# Fitting a Minibinder to a Peptidase A2 Domain

A protein surface that mixes greasy side chains with exposed backbone poses two chemical problems at once. A partner must cover the nonpolar groups closely, and it must replace the hydrogen bonds that polar groups lose when water is displaced. The site considered here, on a peptidase A2 domain-containing protein from Bacteroidota, presented such a mixture across its strands and loops.

The target sequence was: MPILTAQAFTVKYPRGTNVLITSCLISKAFNPNTHPSLHPTANHYQGLWDTGATNTVITQRVVDELGLIPTGVSNSFHANGQTRVNTYLINIVLPNGVGFQAITVAEGILNGFDVLIGMDIITQGDFSVTHTSKETVFSFQIPPTHLTDYVQEYRQAEQKRHQPIVKDKLPGRNDPCHCGSDKKYKDCHGR

The 64-residue binder, an N-terminal loop followed by two helices, began as: MKQIIARLTKEQVEEFNKEFEAIEKAQERVDKLGESPKKVEEMITKFMAMVVKKAAEEEKALNQ

Predicted complex (target, then binder):
């Protein structure tokens, strides 16, 4: 069976939801080659996807539950200045086989959820949020292989509407064939 | 940052997704019905270890 070259997931929400939330599984990062029997504690969280976040963020609750040890420090900018926060190295698994290991995430305060998935992850794939009157469809694919440009699609569609409709009038039996062979149609493509 | 699951057959992805969905359903029972979280935590911990081990094996095969 062929190896897949892309991994993707799709989540559907009712009628135009205003948040993008997915299940995710998180553990601390570890090297299985040096510690093959090590099974770091992992848990399930709801992750909110936020294109306005530069980095992925976890709460102190996630840090405590997974026994995470700080791996660095980062600045967190807000209206009253900046705050230095701990950073951690984690593994994250998303639906349908999409996952990342050794992600640096910052600790932060989040209301009503424990994981904020930021542009560090979003930019790794094709990120699509589209809508009908019935639903919102969120889909994410790694590696990124698709480029969507609605302006270009519109311009191409406008060019096609202004082109003459090429409904080939098939040549008559004794006319030259449309392939340029100089044969009569009946003796070439009219057979 | 590295993808954990990048070189899988369709069948392997389906198997991983089944386990992920089983974990989601088990977590829902913990959240809604008050069942003990210990079994779900063990499921998740084993699943993550297997996924990371699989990713390391694929990276080693790629680098030979």
């Amino acid at each position: 069976m062929p190896i897949l070259t892309a991994q993707a997931f799709t989540v559907k929400y009712p009628r135009g939801t205003n948040v993008l939330i997915t299940s995710c599984l998180i553990s601390k990062a570890f090297n299985p080659n040096t510690h093959p029997s090590l099974h770091p504690t992992a848990n399930h969280y709801q992750g909110l996807w936020d294109t306005g976040a530069t980095n992925t963020v976890i709460t102190q609750r996630v840090v405590d539950e997974l026994g995470l040890i700080p791996t660095g420090v980062s600045n967190s900018f807000h209206a009253n200045g900046q705050t230095r926060v701990n950073t951690y190295l984690i593994n994250i698994v998303l639906p349908n086989g999409v996952g990342f290991q050794a992600i640096t995430v910052a600790e932060g305060i989040l209301n009503g959820f424990d994981v904020l998935i930021g542009m560090d992850i979003i930019t790794q794939g094709d990120f699509s949020v589209t809508h009908t009157s019935k639903e919102t469809v969120f889909s994410f694919q790694i590696p990124p292989t698709h480029l969507t440009d609605y302006v270009q699609e519109y311009r191409q569609a406008e060019q096609k509407r202004h082109q003459p409709i090429v409904k080939d009038k098939l040549p008559g039996r004794n006319d030259p064939c449309h392939c340029g062979s100089d044969k009569k149609y009946k003796d070439c493509h009219g057979r | 940052m590295k993808q954990i699951i990048a070189r899988l057959t369709k069948e392997q992805v389906e198997e991983f997704n089944k386990e992920f969905e089983a974990i989601e359903k088990a977590q829902e029972r913990v959240d809604k019905l008050g069942e003990s979280p210990k079994k779900v935590e063990e499921m998740i911990t084993k699943f993550m270890a297997m996924v990371v081990k699989k990713a390391a094996e694929e990276e080693k095969a790629l680098n030979q």

Every structure and outcome described below was computed with a structural model, and is a plausible prediction that no experiment has checked. Each variant was made from the best design up to that point, called the parent sequence, and compared with it. Substitutions always refer to the binder.

## The N-terminal loop and the first helix

The first variant combined p.Lys2Tyr and p.Leu8Phe. Binder Lys2 had shared a backbone hydrogen bond with target Gln101, as had binder Leu8 with target Leu4. By the model, the pair made binding less likely. The tyrosine moved to target Phe100, Ile103 and Gln124, which binder Met1 left, while the phenylalanine's backbone bonded to target Thr5 and Gln7. The loop seemed to have traded contacts without profit.

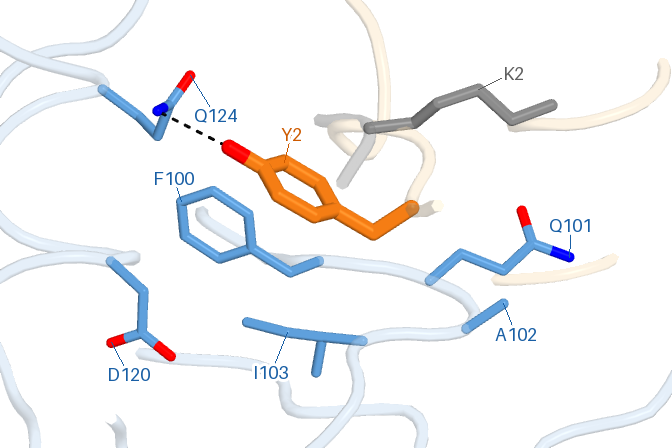
The p.Lys2Tyr site, with the old binder laid onto the new pose, shows the old side chain in gray, the new in orange, and target residues including Phe100, Gln101 and Gln124 in blue. Here and below, any dashes link polar atoms that lie close in one sampled model; the text goes by what most predictions agree on, which may be fewer bonds.

Next, p.Thr9Phe and p.Lys10Leu altered the junction of loop and helix, where the old residues rested against target Met1 and Leu4, respectively. This variant was predicted to be far less likely to bind. The phenylalanine found no stable partner, the leucine only grazed target Thr5, and binder Leu8 lost its backbone bond. Added hydrophobic surface probably helped little when it had nothing to cover.

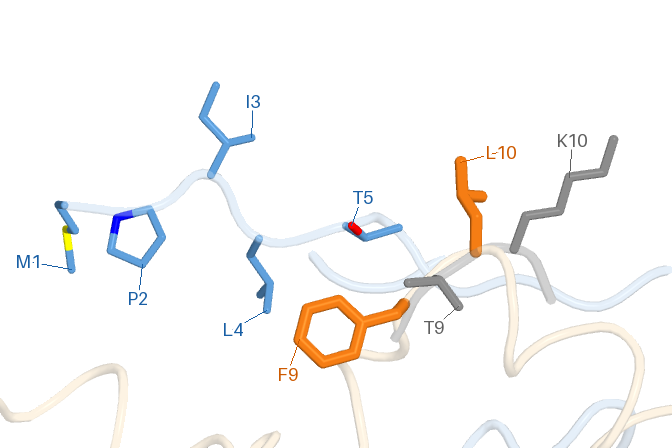
Substitutions p.Thr9Phe and p.Lys10Leu are shown beside target Met1 through Thr5.

In the first helix, p.Gln27Met replaced a glutamine lying against target His44. The modelled likelihood of binding fell sharply. Methionine still touched the histidine, although binder Glu24 no longer fitted against target Ser23. A polar amide may have suited this spot better, but the contacts did not explain so large an effect.

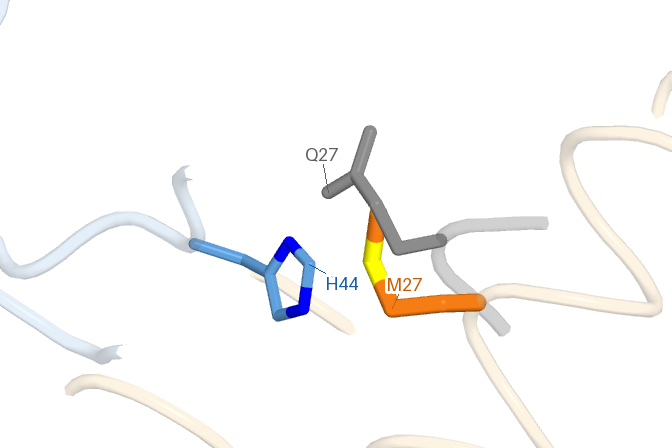
The p.Gln27Met substitution appears next to target His44.

Another variant joined p.Val13Ser, at a first-helix contact with target Leu4, to p.Ala56Ile, where the second helix brushed target Pro32 and Asn33. The model judged it less likely to bind. Serine hydrogen-bonded to target Asn96 and isoleucine met target Pro32, but the binder's loop lost contacts with target Gln101 and Ile142. Those distant losses may have outweighed the local gains.

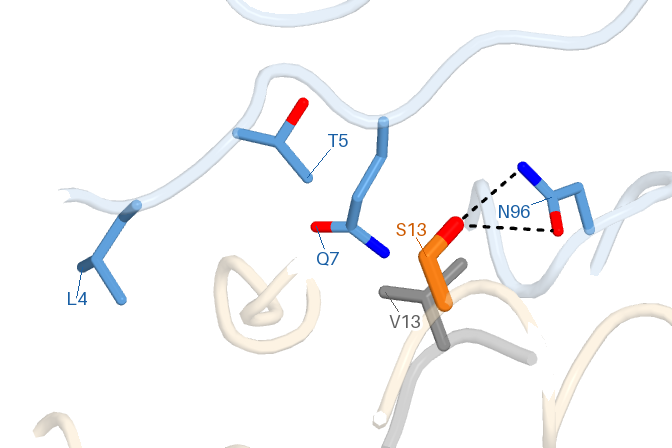
The p.Val13Ser site is drawn with target Leu4, Thr5, Gln7 and Asn96.

The substitution p.Gln3Ser shortened a loop residue that had reached target Ile142. Binding became less likely in the model. Serine lay against target Phe100 instead, and binder Leu8 and Val13 both lost their hold on target Leu4, suggesting that one small change could reposition much of the loop.

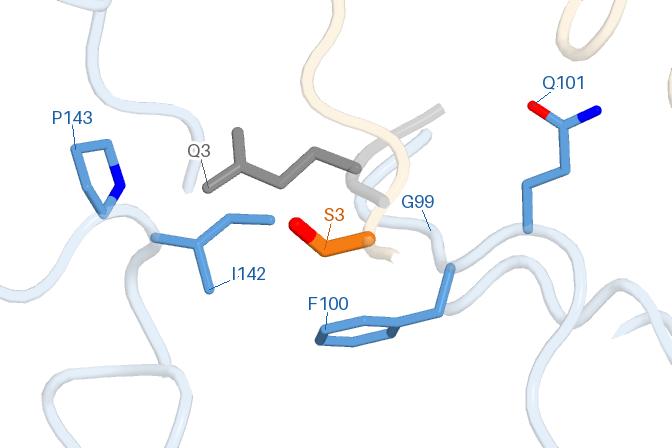
The p.Gln3Ser site is shown with target Phe100, Gln101 and Ile142.

## Around the target strand from Gly99 to Ile103

The substitution p.Leu8Phe returned alongside p.Val52Tyr. Binder Leu8 had bonded to the backbone of target Leu4, and binder Val52, in the second helix, had touched target Phe30 and Pro32. The result was much less likely to bind, by the model. Tyrosine reached target Asn91, Val93 and Gln101 and bonded to the backbone of target Ile92 and Phe100, but position 8 lost its backbone bond. The large ring may have intruded on surface that the loop needed.

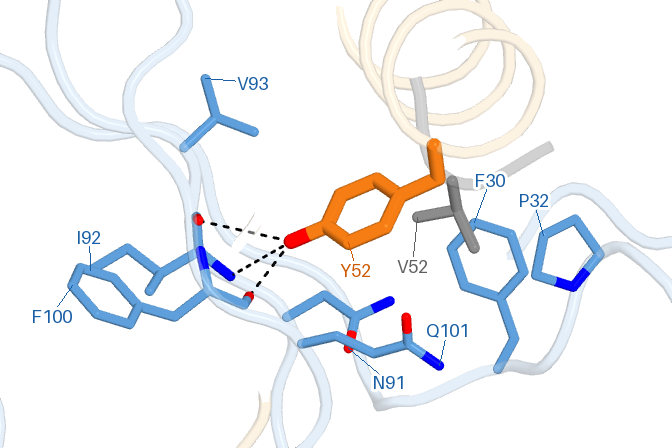
The p.Val52Tyr substitution is seen among target Phe30, Asn91, Ile92, Val93 and Phe100.

Within the loop, p.Lys2Glu changed the residue paired with target Gln101, and p.Ala6Leu enlarged one that scarcely met target Leu4 and Gln7. This variant was computed to be more likely to bind and became the parent sequence. The pose shifted: binder Leu6 now paired its backbone with target Gly99, binder Ile4 took over the bond to target Gln101, and binder Gln3 bonded to target Gln124. The glutamate made little contact. The pairing had thus slid by two residues, which in an extended chain keeps side chains pointing to the same face. This register probably fitted better, although neither substitution was tested alone.

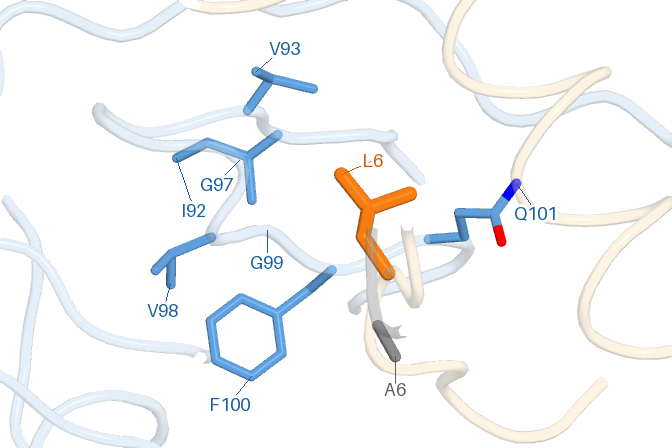
The p.Ala6Leu site is shown near target Gly99, Phe100 and Gln101, with the old binder laid onto the new pose.

In the new parent sequence, binder Leu8 shared a backbone bond with target Thr5. With p.Leu8Thr, predicted binding was less likely. Threonine kept that bond and added one to target Gln7, but binder Gln3 lost its bond to target Gln124, and the first helix rearranged its contacts. A short, branched side chain may have seated the loop less well.

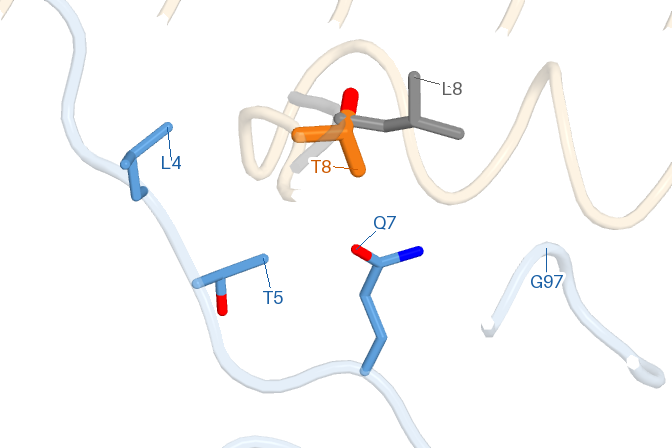
The p.Leu8Thr substitution is drawn with target Leu4, Thr5, Gln7 and Gly97.

The first helix then received p.Lys10Leu and p.Phe16Tyr. The lysine had only skimmed target Ile3 and Thr5, whereas the phenylalanine had covered target Val93, Asn96 and Gly97. The model found this variant about as likely to bind, and the parent sequence was retained. Tyrosine made no lasting contact and leucine stayed peripheral. New bonds from binder Leu8 to target Leu4 and from binder Asn17 to target Asn96 may have compensated.

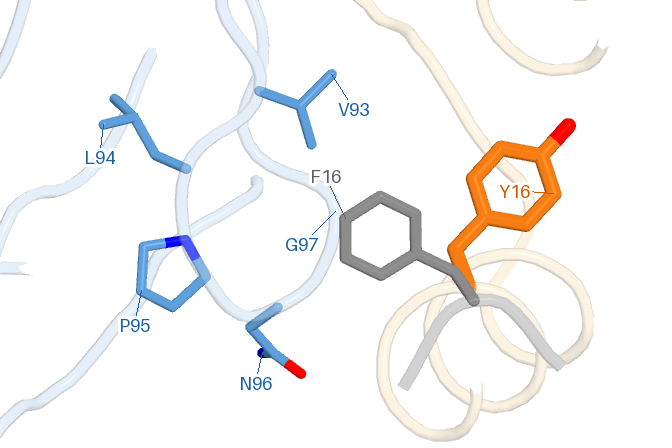
The p.Phe16Tyr site appears beside target Val93 through Gly97.

## The second helix and the loop contacts

In the second helix, p.Thr45Ser was combined with p.Met48Phe. The threonine had touched target His39 and Thr41 and bonded to the backbone of target Ala42; the methionine had nestled among target Leu25, Ile26, Ala42, Asn91 and Val93. Binding was far less likely by the model, which could no longer place the binder reliably. A rigid ring plausibly fitted this surface worse than flexible methionine, though the loss of threonine's methyl group could also have mattered.

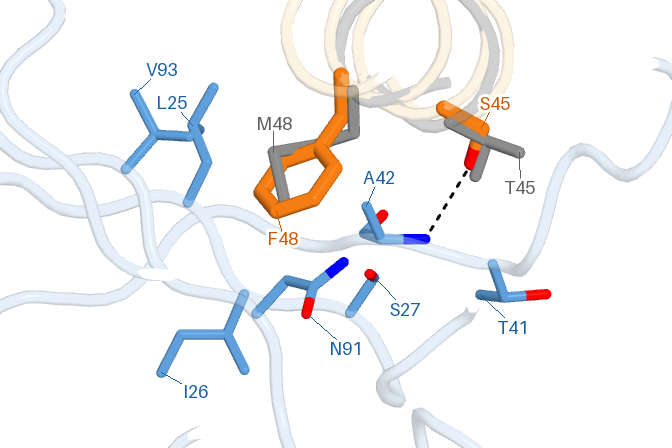
Substitutions p.Met48Phe and p.Thr45Ser are shown with target Leu25, Thr41, Ala42 and Val93.

A turn earlier, p.Glu41Leu removed a charge that had lain against target Thr41. This alone made the design much less likely to bind in the model. No dependable pose emerged, so contacts could not supply a reason. The carboxylate may have suited the polar surroundings better than a hydrocarbon did.

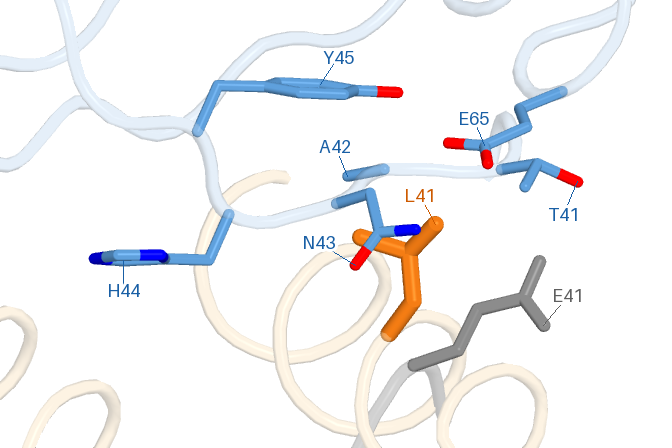
The p.Glu41Leu variant is laid onto the earlier design's pose, near target Thr41, Asn43 and His44.

Back in the loop, p.Gln3Ile, p.Ile4Lys and p.Arg7Pro came together. The glutamine had bonded to target Gln124, the isoleucine had paired with target Gln101, and the arginine had leaned on target Leu4. The model rated the combination less likely to bind. The new isoleucine touched target Phe100, Ile103, Asp120 and Gln124, and the other positions kept their partners. Losing the glutamine's hydrogen bond, or stiffening the backbone with proline, could have been responsible.

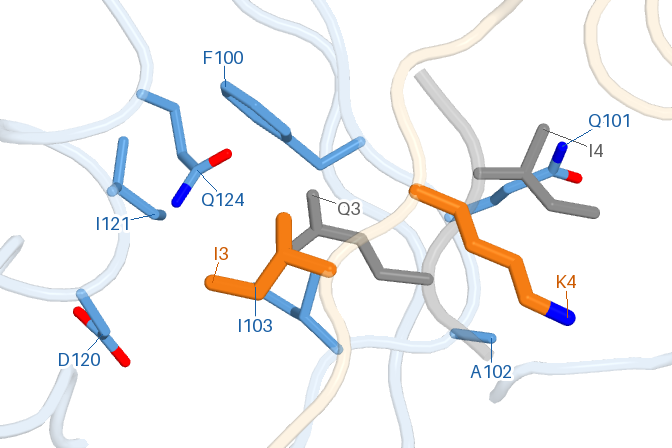
Substitutions p.Gln3Ile and p.Ile4Lys are drawn with target Phe100, Gln101, Ile103 and Gln124.

## The target's N-terminal segment

Late in the second helix, p.Glu58Asn replaced a glutamate that hardly reached target Pro2. The variant was more likely to bind, by the model, and was carried forward. Asparagine settled against target Pro2 and Leu4, while binder Thr9 gained contact with target Ile3 and the backbone of binder Leu6 bonded to target Gln7. A neutral amide was probably easier than a carboxylate to place beside these nonpolar residues.

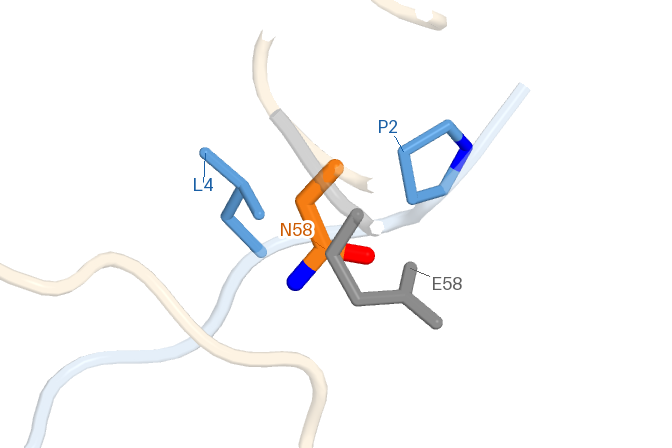
The p.Glu58Asn substitution is shown beside target Pro2 and Leu4.

Binder Arg7 also rested on target Leu4, and p.Arg7Gln removed its charge. The predicted likelihood of binding was essentially unchanged, and arginine stayed. Glutamine made the same contact, which suggested that this contact did not depend on a positive charge.

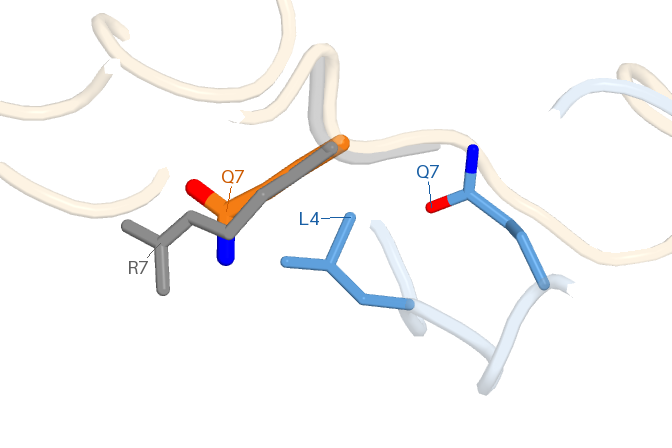
The p.Arg7Gln site appears with target Leu4 and Gln7.

With p.Asn58Ser, the side chain against target Pro2 and Leu4 became shorter still. Modelled binding was far less likely. Serine held no consistent contact, and binder Thr9 lost touch with target Pro2. Taken with the glutamate result, this implied that neutrality was not enough: the side chain also needed a suitable size and shape.

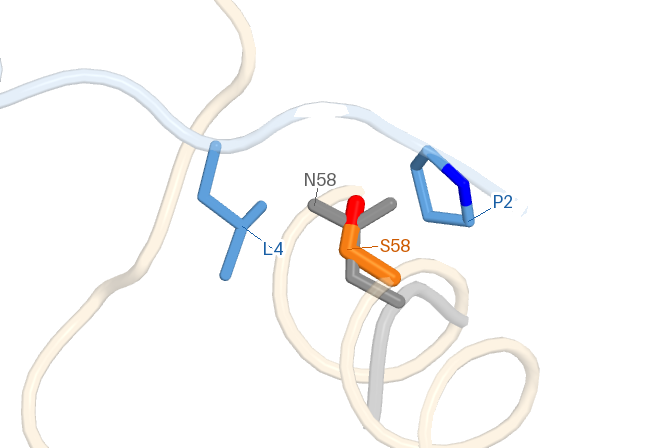
The p.Asn58Ser substitution is drawn with target Pro2 and Leu4.

## The helices over target Leu25

One variant carried p.Ile23Met in the first helix with p.Ala56Arg and p.Lys60Met in the second. The old residues had touched target Leu25, Pro32 and, faintly, Asn33, respectively. It was less likely to bind according to the model. Arginine bonded to target Asn31 and Gln101, and binder Met60 remained marginal. However, binder Met23 left target Leu25 for His44, binder Phe20 lost target Leu94 and Pro95, and binder Glu24 lost its bond to target Ser23. Unsettling the first helix probably cost more than the new bonds returned.

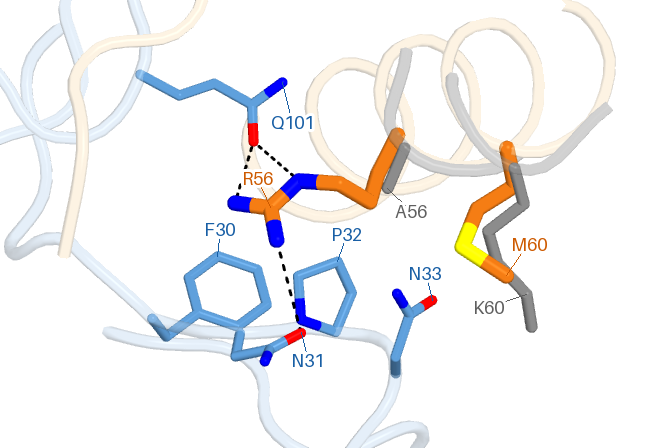
Substitutions p.Ala56Arg and p.Lys60Met are shown near target Asn31, Pro32, Asn33 and Gln101.

The pair p.Leu8Gln and p.Met48Trp changed a loop leucine lying against target Gln7 and Gly97, and the methionine spanning target Leu25 and its neighbors. The computed chance of binding dropped steeply. Glutamine preserved the backbone bond to target Thr5. Tryptophan touched target Phe30, Asn91 and Val93 but gave up Leu25, Ile26 and Ala42. As with phenylalanine, an aromatic ring seemed ill-suited to position 48, although neither variant isolated it.

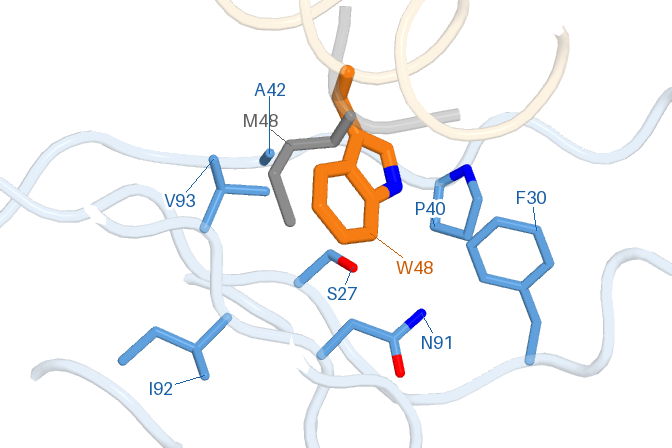
The p.Met48Trp site is seen among target Phe30, Ala42, Asn91 and Val93.

The substitutions p.Ile4Lys, p.Asn17Val and p.Ile44Ser spanned the loop and both helices. Binder Ile4 had paired with target Gln101, binder Asn17 had bonded to target Asn96, and binder Ile44 had touched target Leu25 and Ala42 through His44. The model found this variant more likely to bind, and it became the parent sequence. Lysine kept the backbone pairing, valine met target Asn96 without a hydrogen bond, and serine retained its predecessor's partners except target His44. Binder Arg7 gained a bond to the backbone of target Thr5. The binder may have settled more comfortably overall, but no single substitution could be credited, and p.Ile4Lys had also appeared in an unfavorable combination.

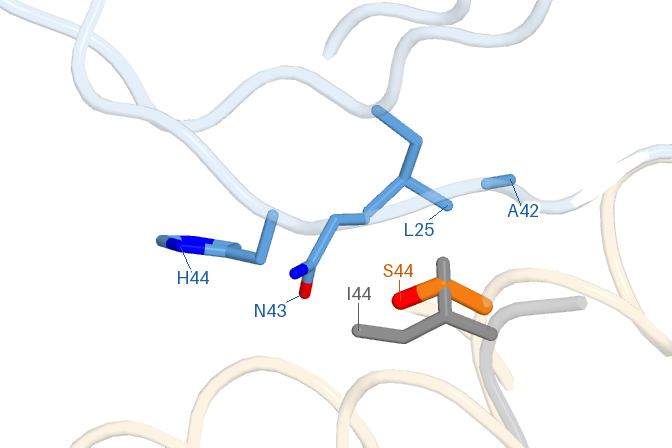
The p.Ile44Ser substitution is shown with target Leu25, Ala42, Asn43 and His44.

## The whole interface

That variant was the best overall, carrying p.Lys2Glu, p.Ile4Lys, p.Ala6Leu, p.Asn17Val, p.Ile44Ser and p.Glu58Asn. Its interface was confidently predicted, and by the model it was far more likely to bind than the starting design.

Its sequence was: MEQKILRLTKEQVEEFVKEFEAIEKAQERVDKLGESPKKVEEMSTKFMAMVVKKAAENEKALNQ

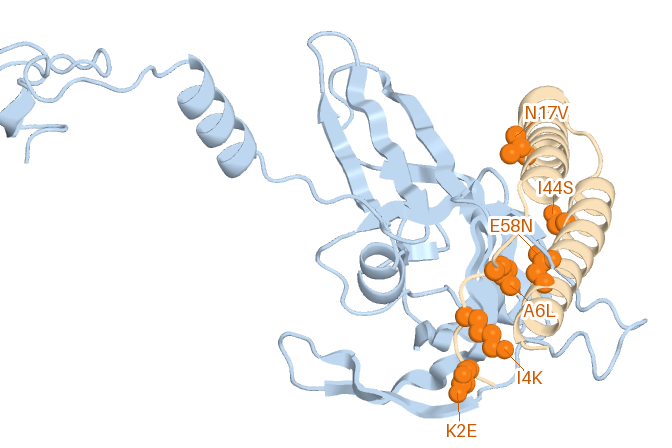
The whole final complex shows the target in pale blue and the binder in pale orange, with side chains that differ from the start as orange spheres.

The predictions favored an extended binder loop whose backbone at positions 4, 6 and 8 paired with target Gln101, Gly99 and Thr5, with leucine at 6 and 8 and glutamine at 3. They favored nonpolar cover for the patch around target Leu25 and Val93, supplied by binder Phe20, Ile23, Phe47 and a flexible Met48. Around this core, the preferred design kept polar binder residues: Glu24 and Thr45 as hydrogen-bond partners, Gln27 beside target His44, and Glu41 beside target Thr41. Against target Pro2 and Leu4, asparagine at binder position 58 was preferred to both glutamate and serine.

The predictions argued against making binder positions 27 and 41 hydrophobic. They also disfavored variants with aromatic rings at binder positions 2, 8, 9, 48 or 52, although those substitutions always came in pairs. New local contacts were a poor guide by themselves, and had to be weighed against what the loop and helices lost elsewhere.